The nanobody in this study covered a patch on the sulfurtransferase TusE, from Gammaproteobacteria, where the aromatic end of one helix ran into a short loop, followed by a second helix bearing positively charged side chains. Every statement about binding below rests on calculation, with no experiment behind either the structures or the outcomes.

Target sequence: MQGIVLTPAHFEILELARSFFFEYGFSPSSRPLSKYISEKKGFEKSRSIYLLSLFPQQPAILIAKIAGLPKPKNCL

Starting nanobody sequence: QVQLQESGGGLEQPGGSLRLSCATSGVTFDIVAMGWYRQAPGKQRELVATFYRLGRTEYADFVEGRFTISRDNAKNTVYLQMNGLRPEDTAVYYCHAKLINLALGEVYDYWGQGTQVTVSS

Folding the sequences together gives this model.
Amino acid sequence: MQGIVLTPAHFEILELARSFFFEYGFSPSSRPLSKYISEKKGFEKSRSIYLLSLFPQQPAILIAKIAGLPKPKNCL
Amino acid sequence: QVQLQESGGGLEQPGGSLRLSCATSGVTFDIVAMGWYRQAPGKQRELVATFYRLGRTEYADFVEGRFTISRDNAKNTVYLQMNGLRPEDTAVYYCHAKLINLALGEVYDYWGQGTQVTVSS
């Protein structure tokens, strides 16, 4: 997890996860996050392969960690 | 069966006060916001105030600092303290709850049956 070089594409996703958190009061797990990204930035950036290219392994967990958010519920 | 039960409406004089309460029951998903909307005859339902899960509040401009939304942490109940009442505040006040199914990312809106607030002219 440490050692990821954060690009503008990373920050875009991190900001969406923070926005989700401040709107709903929960860190998003994978499916709610994908849906939220699709609504805000379009389908292509919501795809799991896109998110994995930016945040390897478990994107929702890594995104929450980097964004300073609580670990998502229902991470399975 | 999510249920929202309003109480505390009634008749008041201009400048008077009322406190509305809304209790929830039957909640199976997570509540992300609760609040109050109002509808006067012949008008669209409009936001009055919302209390978000993290404690942020939002008020319509017409509130002008006269109403305060709050939540009882020990109960799934929100309140609307209404001070400085005006005849134009006359409406049916509806409790609203926004819930999220965190597994699916689906958002649902639930409404109470409404409580009448009448401010004499």

Residues are numbered sequentially along each chain, without an antibody numbering scheme. At the start, the binder's CDR1 placed Asp30 against the target's Phe26, and Val32 against its Tyr24 and Phe26. In CDR2, Arg53 lay on the target's Gly25 and Phe26, hydrogen bonding to the Gly25 backbone, while Leu54 met its Phe21 and Gly25. From CDR3, Ile100, Leu102, Leu104 and Val107 together covered the target's Phe20, Tyr24, Phe26 and Arg31. Each trial edited the current lead, initially this design, and was compared with it.

Trial 1 put aspartate in place of the binder's Leu104, which rested on the target's Arg31, and asparagine in place of Glu106, which grazed its Lys35. The pair was computed to be favorable and was carried forward. Asp104 lay lightly against the target's Arg31, Pro32 and Lys35, Asn106 still grazed Lys35, and the backbone of the binder's Leu102 gained a hydrogen bond to the target's Ser29. An acid plausibly suited this basic edge better than leucine, although neither edit was tested alone.

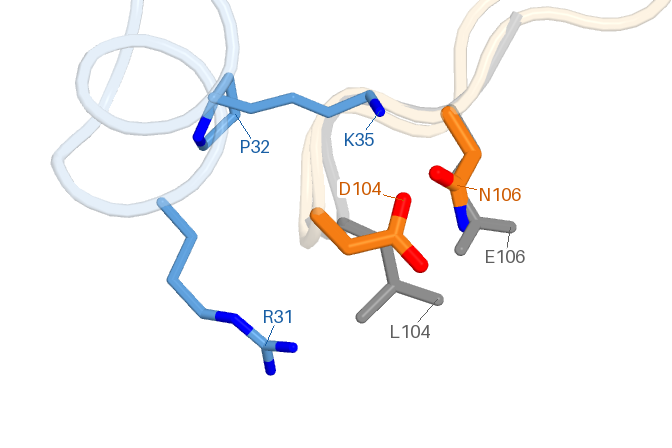
Aspartate in place of Leu104 and asparagine in place of Glu106 near the target's Arg31, Pro32 and Lys35, with old side chains gray, new ones orange and target residues blue. Dashes in these pictures mark polar contacts in a single prediction; the text goes by what most predictions agree on, which may be fewer bonds.

Trial 2 introduced alanine in place of Ile100, which sat against the target's Phe20 and Tyr24, and leucine in place of Gly105, which skimmed its Pro32 and Lys35. The calculation strongly disfavored the variant and could not place it reliably on the target. Alanine may have left the aromatic rings uncovered, or leucine may have crowded the CDR3 loop.

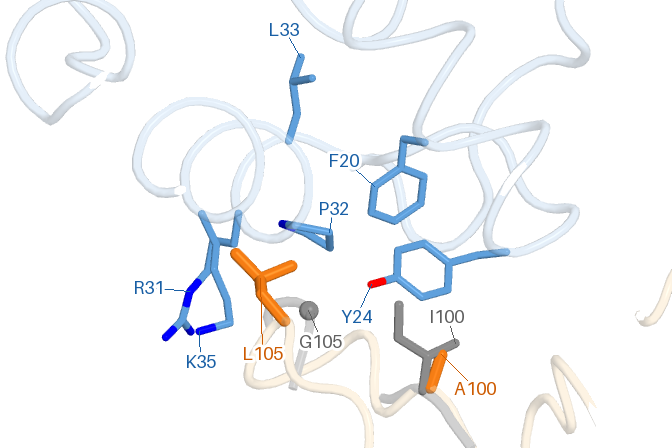
Alanine in place of Ile100 and leucine in place of Gly105, overlaid on the lead's pose by the target's Phe20, Tyr24, Pro32 and Lys35.

In trial 3, tryptophan went in place of Asp30 and arginine in place of Leu102. Both old residues touched the target's Phe26, and Leu102 also made the backbone bond to its Ser29. The modelled interaction got stronger, and this variant became the current lead. Trp30 spread across the target's Gly25 and Phe26 and hydrogen bonded to its Tyr24 backbone. Arg102 stayed on Phe26 without the Ser29 bond. Elsewhere in the binder, Ile100 reached Phe26 as Val32 left it, and Arg53 let go of Gly25. Tryptophan's broad ring and hydrogen bond donor offered a likely explanation, but arginine may have contributed too.

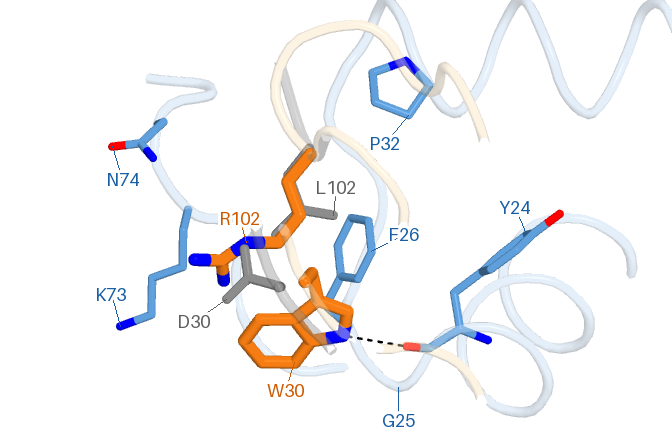
Tryptophan in place of Asp30 and arginine in place of Leu102, with the target's Tyr24, Gly25, Phe26 and Lys73.

Trial 4 tested threonine in place of Ile100, now against the target's Tyr24 and Phe26, and proline in place of Ala103, at the fringe of its Arg31 and Pro32. These edits were predicted to be very damaging, and no dependable complex emerged. Threonine offered the rings less hydrocarbon, while proline could have forced an awkward bend in the loop.

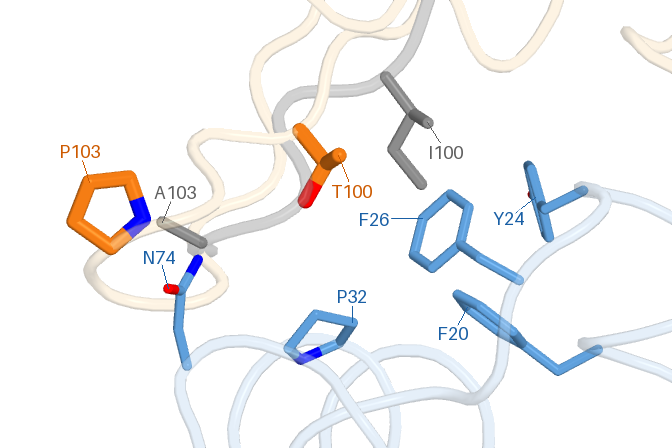
Threonine in place of Ile100 and proline in place of Ala103, beside the target's Tyr24, Phe26 and Pro32.

Trial 5 combined threonine in place of Leu54, which lay on the target's Phe21, Phe22 and Gly25, with histidine in place of Gly105, near its Pro32 and Lys35. Binding was predicted to diminish sharply, and the binder's position became uncertain. Either thinner cover for the phenylalanines or bulk at the glycine could have been responsible.

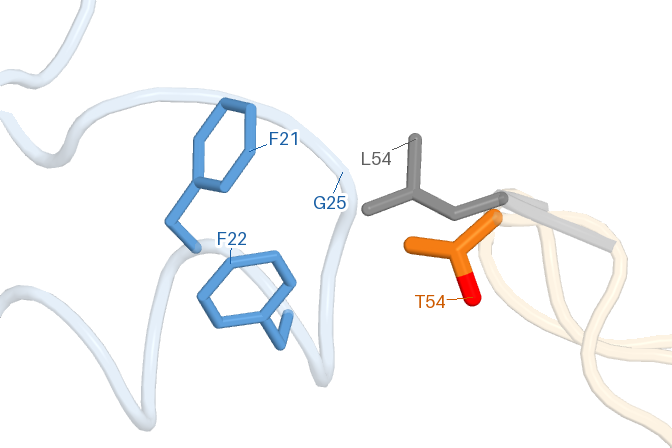
Threonine in place of Leu54, overlaid on the lead's pose by the target's Phe21, Phe22 and Gly25.

Trial 6 made a single edit, tryptophan in place of Asn106, which brushed the target's Lys35. It was predicted to be tolerated, with essentially no change, so the current lead stayed. The new ring settled against Lys35, but extra contact with a flexible lysine at the rim apparently added little.

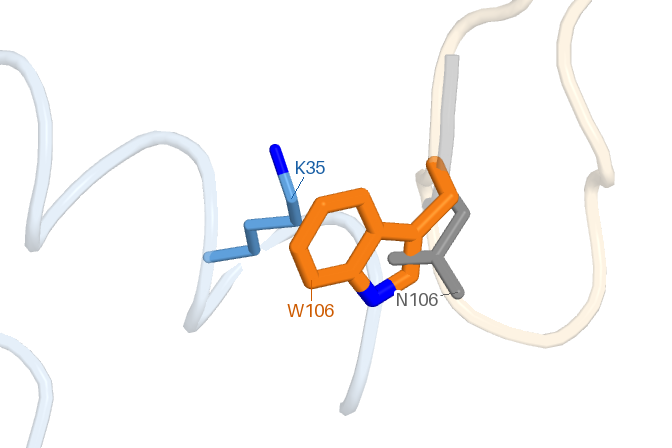
Tryptophan in place of Asn106, next to the target's Lys35.

Trial 7 put glutamine in place of both Gly105, by the target's Pro32 and Lys35, and Val107, which leaned on its Tyr24. The result was computed to be highly unfavorable, without a trustworthy binding geometry. A polar amide was probably a poor substitute for valine against the ring, though the glycine edit confounded that reading.

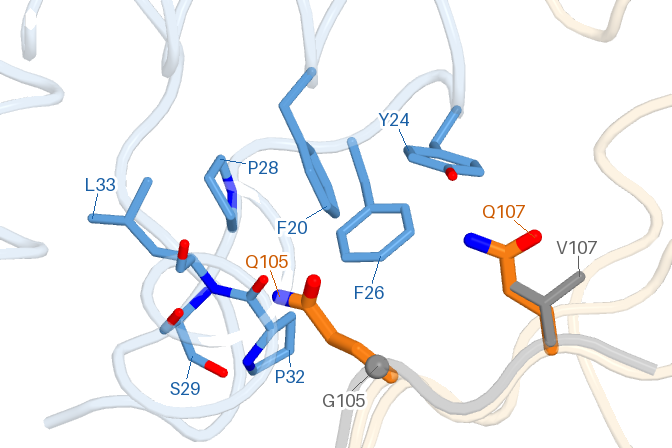
Glutamine in place of Gly105 and Val107, overlaid on the lead's pose by the target's Tyr24, Phe26 and Pro32.

Trial 8 used methionine in place of Leu54, on the target's Phe21, Phe22 and Gly25, and in place of Lys98, which just reached its Glu23. The calculation heavily disfavored the pair and found no convincing arrangement. Methionine preserved hydrophobicity at position 54, so the cost may have come from its different shape or from removing a positive charge near the target's glutamate.

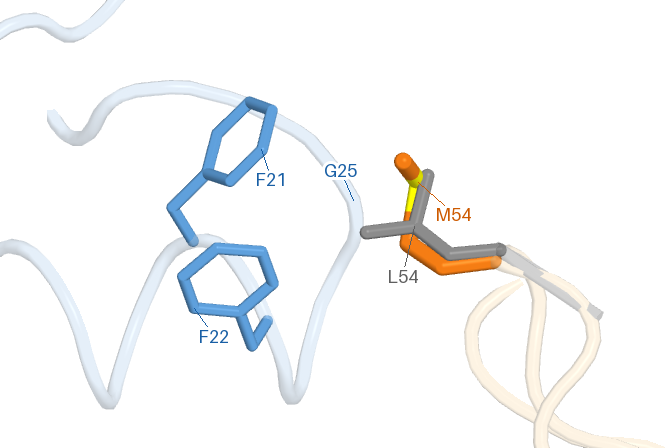
Methionine in place of Leu54, overlaid on the lead's pose by the target's Phe21, Phe22 and Gly25.

Trial 9 tried arginine in place of Asn106, at the edge of the target's Lys35. This edit alone was predicted to diminish binding greatly, leaving the complex poorly defined. Since bulky tryptophan had fitted, repulsion from the lysine seemed a likelier cause than size.

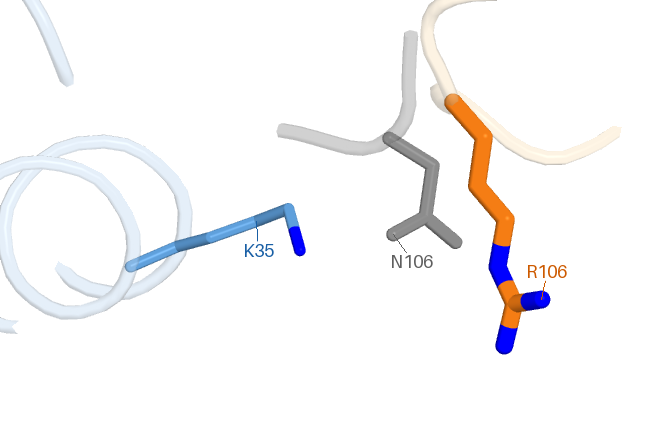
Arginine in place of Asn106, overlaid on the lead's pose by the target's Lys35.

Trial 10 paired isoleucine in place of Tyr52, in slight contact with the target's Glu23, with valine in place of Asp104, near its Arg31, Pro32 and Lys35. The modelled interaction got much weaker, and no reliable placement was found. Valine removed the acid from the basic edge, a plausible cost, but the isoleucine edit could equally have mattered.

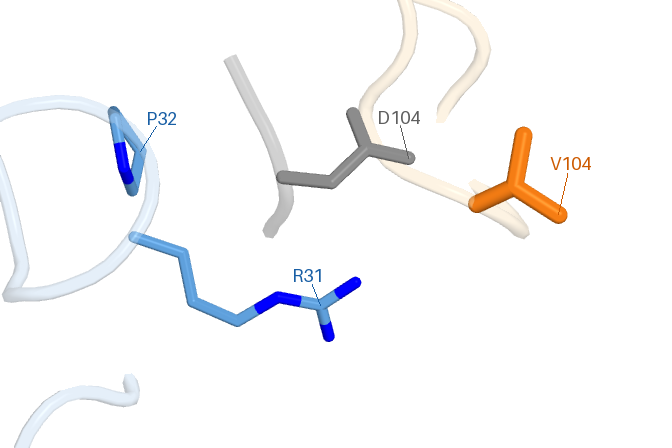
Valine in place of Asp104, overlaid on the lead's pose by the target's Arg31 and Pro32.

Trial 11 changed one residue, with threonine in place of Gly105, which hardly met the target's Pro32 and Lys35. The edit was predicted to be severely damaging, and the binder had no well-defined position. Even a modest side chain was therefore enough, suggesting that the loop needed glycine's small size or backbone freedom. That might also have explained the earlier trials involving this position.

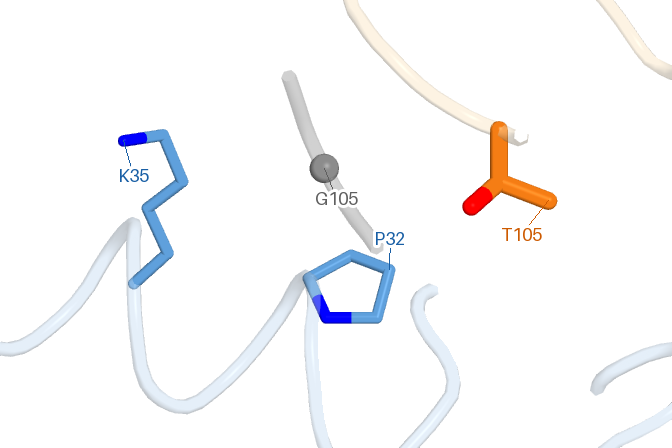
Threonine in place of Gly105, overlaid on the lead's pose by the target's Pro32 and Lys35.

Trial 12 introduced arginine in place of Tyr52, which grazed the target's Glu23. It was predicted to boost binding greatly and gave the new current lead. Arg52 itself made no persistent contact, but its neighbors shifted. The binder's Arg53 settled on the target's Tyr24 and Gly25, Arg56 hydrogen bonded to the target's Phe22 backbone, and Leu54 left Gly25. The benefit thus appeared indirect, perhaps through a reseated CDR2 or longer-range attraction to Glu23.

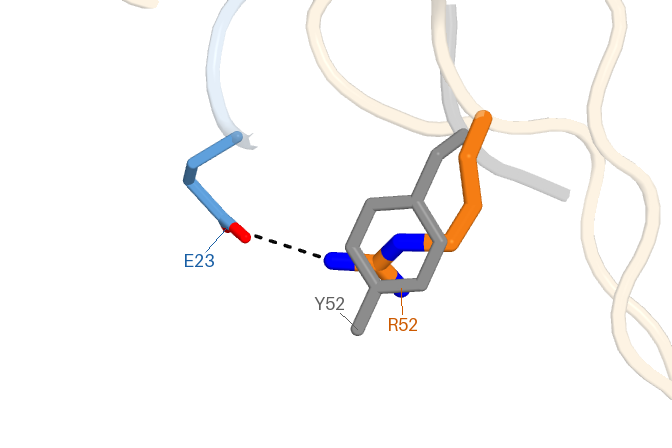
Arginine in place of Tyr52, with the target's Glu23.

Trial 13 put isoleucine in place of Val32, against the target's Tyr24, and leucine in place of Arg53, against its Tyr24 and Gly25. Together they were computed to be strongly unfavorable, and the docking became uncertain. Isoleucine may have overfilled a snug site, or leucine may have lacked arginine's reach and charge.

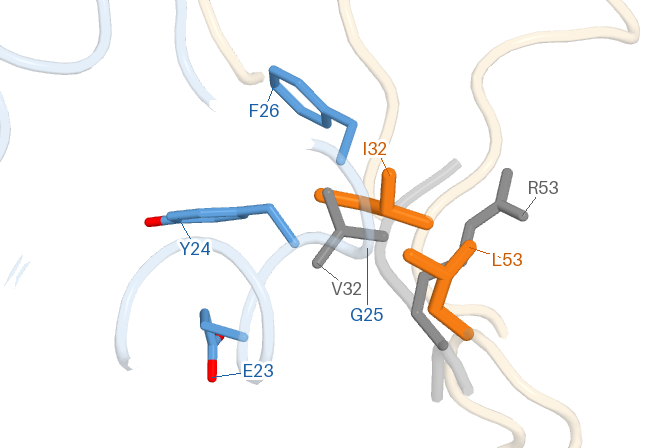
Isoleucine in place of Val32 and leucine in place of Arg53, overlaid on the lead's pose by the target's Tyr24 and Gly25.

In trial 14, lysine went in place of Arg56, which lay on the target's Phe22 and bonded to its backbone, and histidine in place of Gly105, near its Pro32 and Lys35. Predicted binding diminished steeply, with no credible complex. Lysine lacks arginine's flat hydrogen bonding group, but losing the glycine could have accounted for the result by itself.

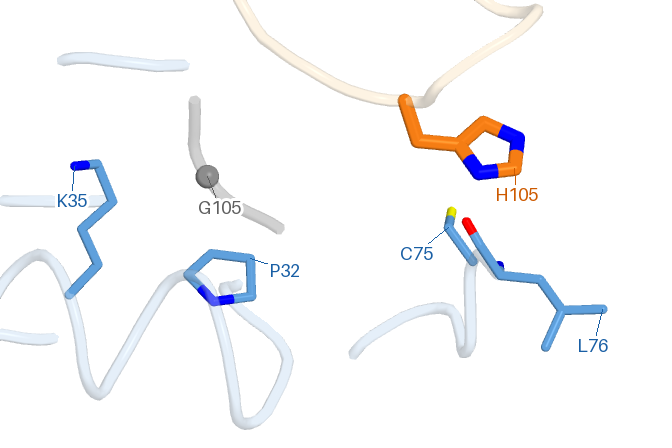
Histidine in place of Gly105, overlaid on the lead's pose by the target's Pro32, Lys35, Cys75 and Leu76.

Trial 15 tested threonine in place of Val32, on the target's Tyr24, and glutamate in place of Leu54, on its Phe21 and Phe22. The calculation disfavored this by a wide margin. Thr32 still touched Tyr24, and the binder's Ile100 gained the target's Phe20, but Glu54 found no lasting partner. The binder's Arg53 also left Tyr24 and Gly25, and Arg56 lost its bond to Phe22. A charge facing the phenylalanines probably unsettled CDR2, although threonine's share was unknown.

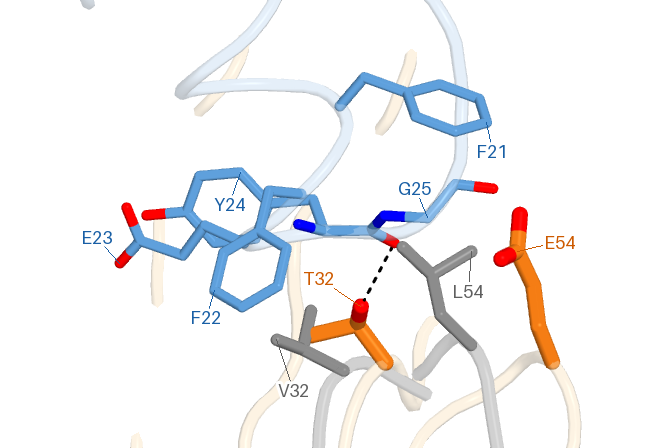
Threonine in place of Val32 and glutamate in place of Leu54, with the target's Phe21, Phe22 and Tyr24.

Trial 16 combined isoleucine in place of Leu54, on the target's Phe21 and Phe22, with threonine in place of Arg102, which touched its Phe26 and Cys75 and sat near the like-charged Lys73. The modelled interaction got weaker. Ile54 kept both phenylalanines and added Gly25, while Thr102 kept only Phe26. The binder's Trp30 gained Gly25 and Arg52 bonded to the target's Glu23 backbone, but Arg53 left Tyr24 and Arg56 left Phe22. These losses apparently outweighed the new contacts and any relief from repulsion.

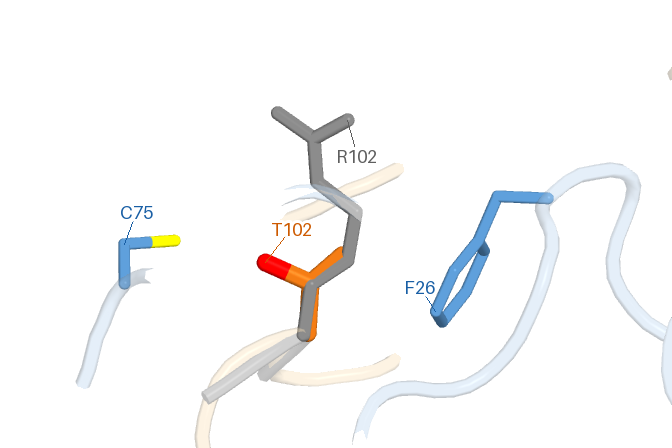
Threonine in place of Arg102, beside the target's Phe26 and Cys75.

Trial 17 put glycine in place of Asn106, which lightly touched the target's Lys35. This was predicted to be highly damaging, and the binder could not be placed with confidence. So slight a contact did not explain the result, though two consecutive glycines may have made the loop too flexible.

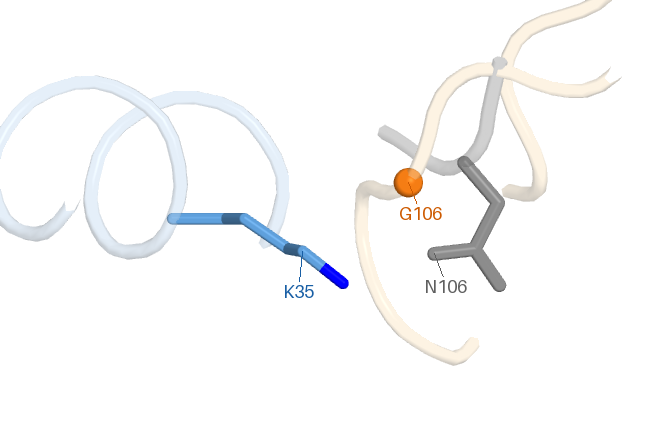
Glycine in place of Asn106, with the target's Lys35.

Trial 18 introduced histidine in place of Trp30, which covered the target's Phe26 and bonded to its Tyr24 backbone, and tyrosine in place of Arg52, which had no regular partner. The pair was computed to be very unfavorable. His30 kept Phe26 but lost the bond, and Tyr52 made no stable contact. The binder's Leu54 gained the target's Gly25 and Ile100 its Phe20, while Arg53 left Tyr24 and Arg56 left Phe22. Undoing trial 12 probably explained much of the decline, so histidine's own cost remained unclear.

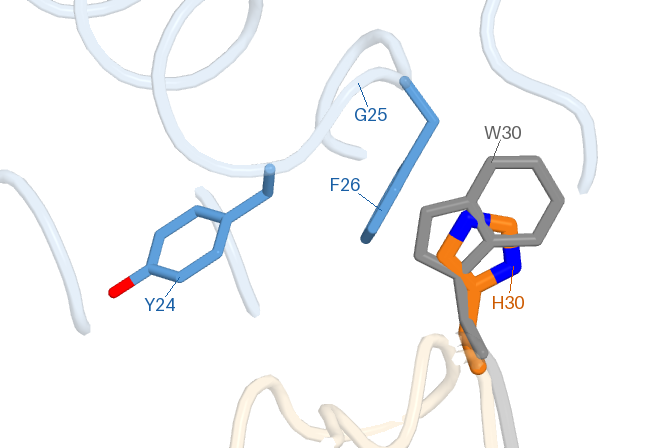
Histidine in place of Trp30, with the target's Tyr24, Gly25 and Phe26.

Trial 19 used asparagine in place of Arg56, which lay on and bonded to the target's Phe22, and serine in place of Ile100, against its Tyr24 and Phe26. The modelled interaction got far weaker, with no settled geometry. Both shorter side chains probably fell short of their aromatic partners, and their effects could not be separated.

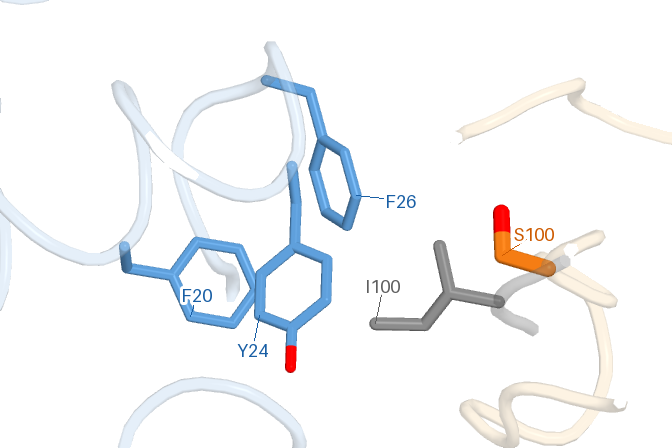
Serine in place of Ile100, overlaid on the lead's pose by the target's Phe20, Tyr24 and Phe26.

The best design was therefore that of trial 12, carrying Trp30, Arg52, Arg102, Asp104 and Asn106. The calculation strongly favored it over the start and modelled its interface with confidence. In that model, the binder's Lys98 formed a salt bridge with the target's Glu23, and Ala103 rested on the target's Cys75 and Leu76.

Final nanobody sequence: QVQLQESGGGLEQPGGSLRLSCATSGVTFWIVAMGWYRQAPGKQRELVATFRRLGRTEYADFVEGRFTISRDNAKNTVYLQMNGLRPEDTAVYYCHAKLINRADGNVYDYWGQGTQVTVSS

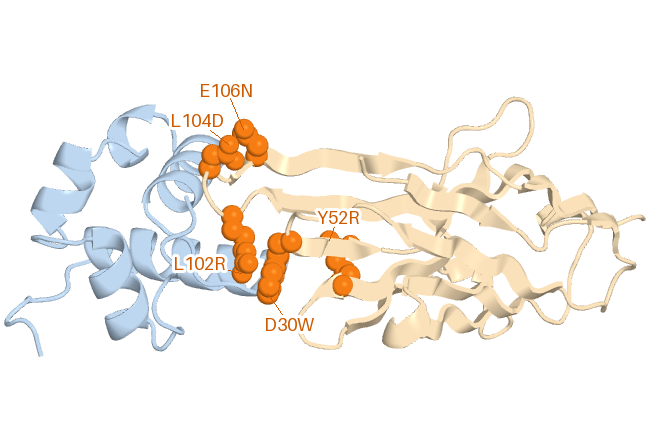
The whole final complex, with the target pale blue, the binder pale orange and side chains that differ from the start as orange spheres.

The predictions favored a binder that covered the target's aromatic patch and hydrogen bonded to its exposed backbone. The target's Tyr24 and Phe26 were central, met by a large aromatic donor at binder position 30, aliphatic side chains at 32, 100 and 107, and long arginines at 53 and 102. The target's Phe21 and Phe22 suited leucine at 54, with arginine at 56 reaching the Phe22 backbone. Charges were favored that complemented the rim: lysine at 98 and arginine at 52 toward the target's Glu23, and aspartate at 104 toward its Arg31 and Lys35.

The clearest lessons, from single edits, were to prefer arginine over tyrosine at binder position 52, to keep glycine at 105, and to avoid arginine or glycine at 106. Paired edits also argued, less conclusively, against smaller or more polar side chains at 54, 100 and 107, where the binder met the target's rings.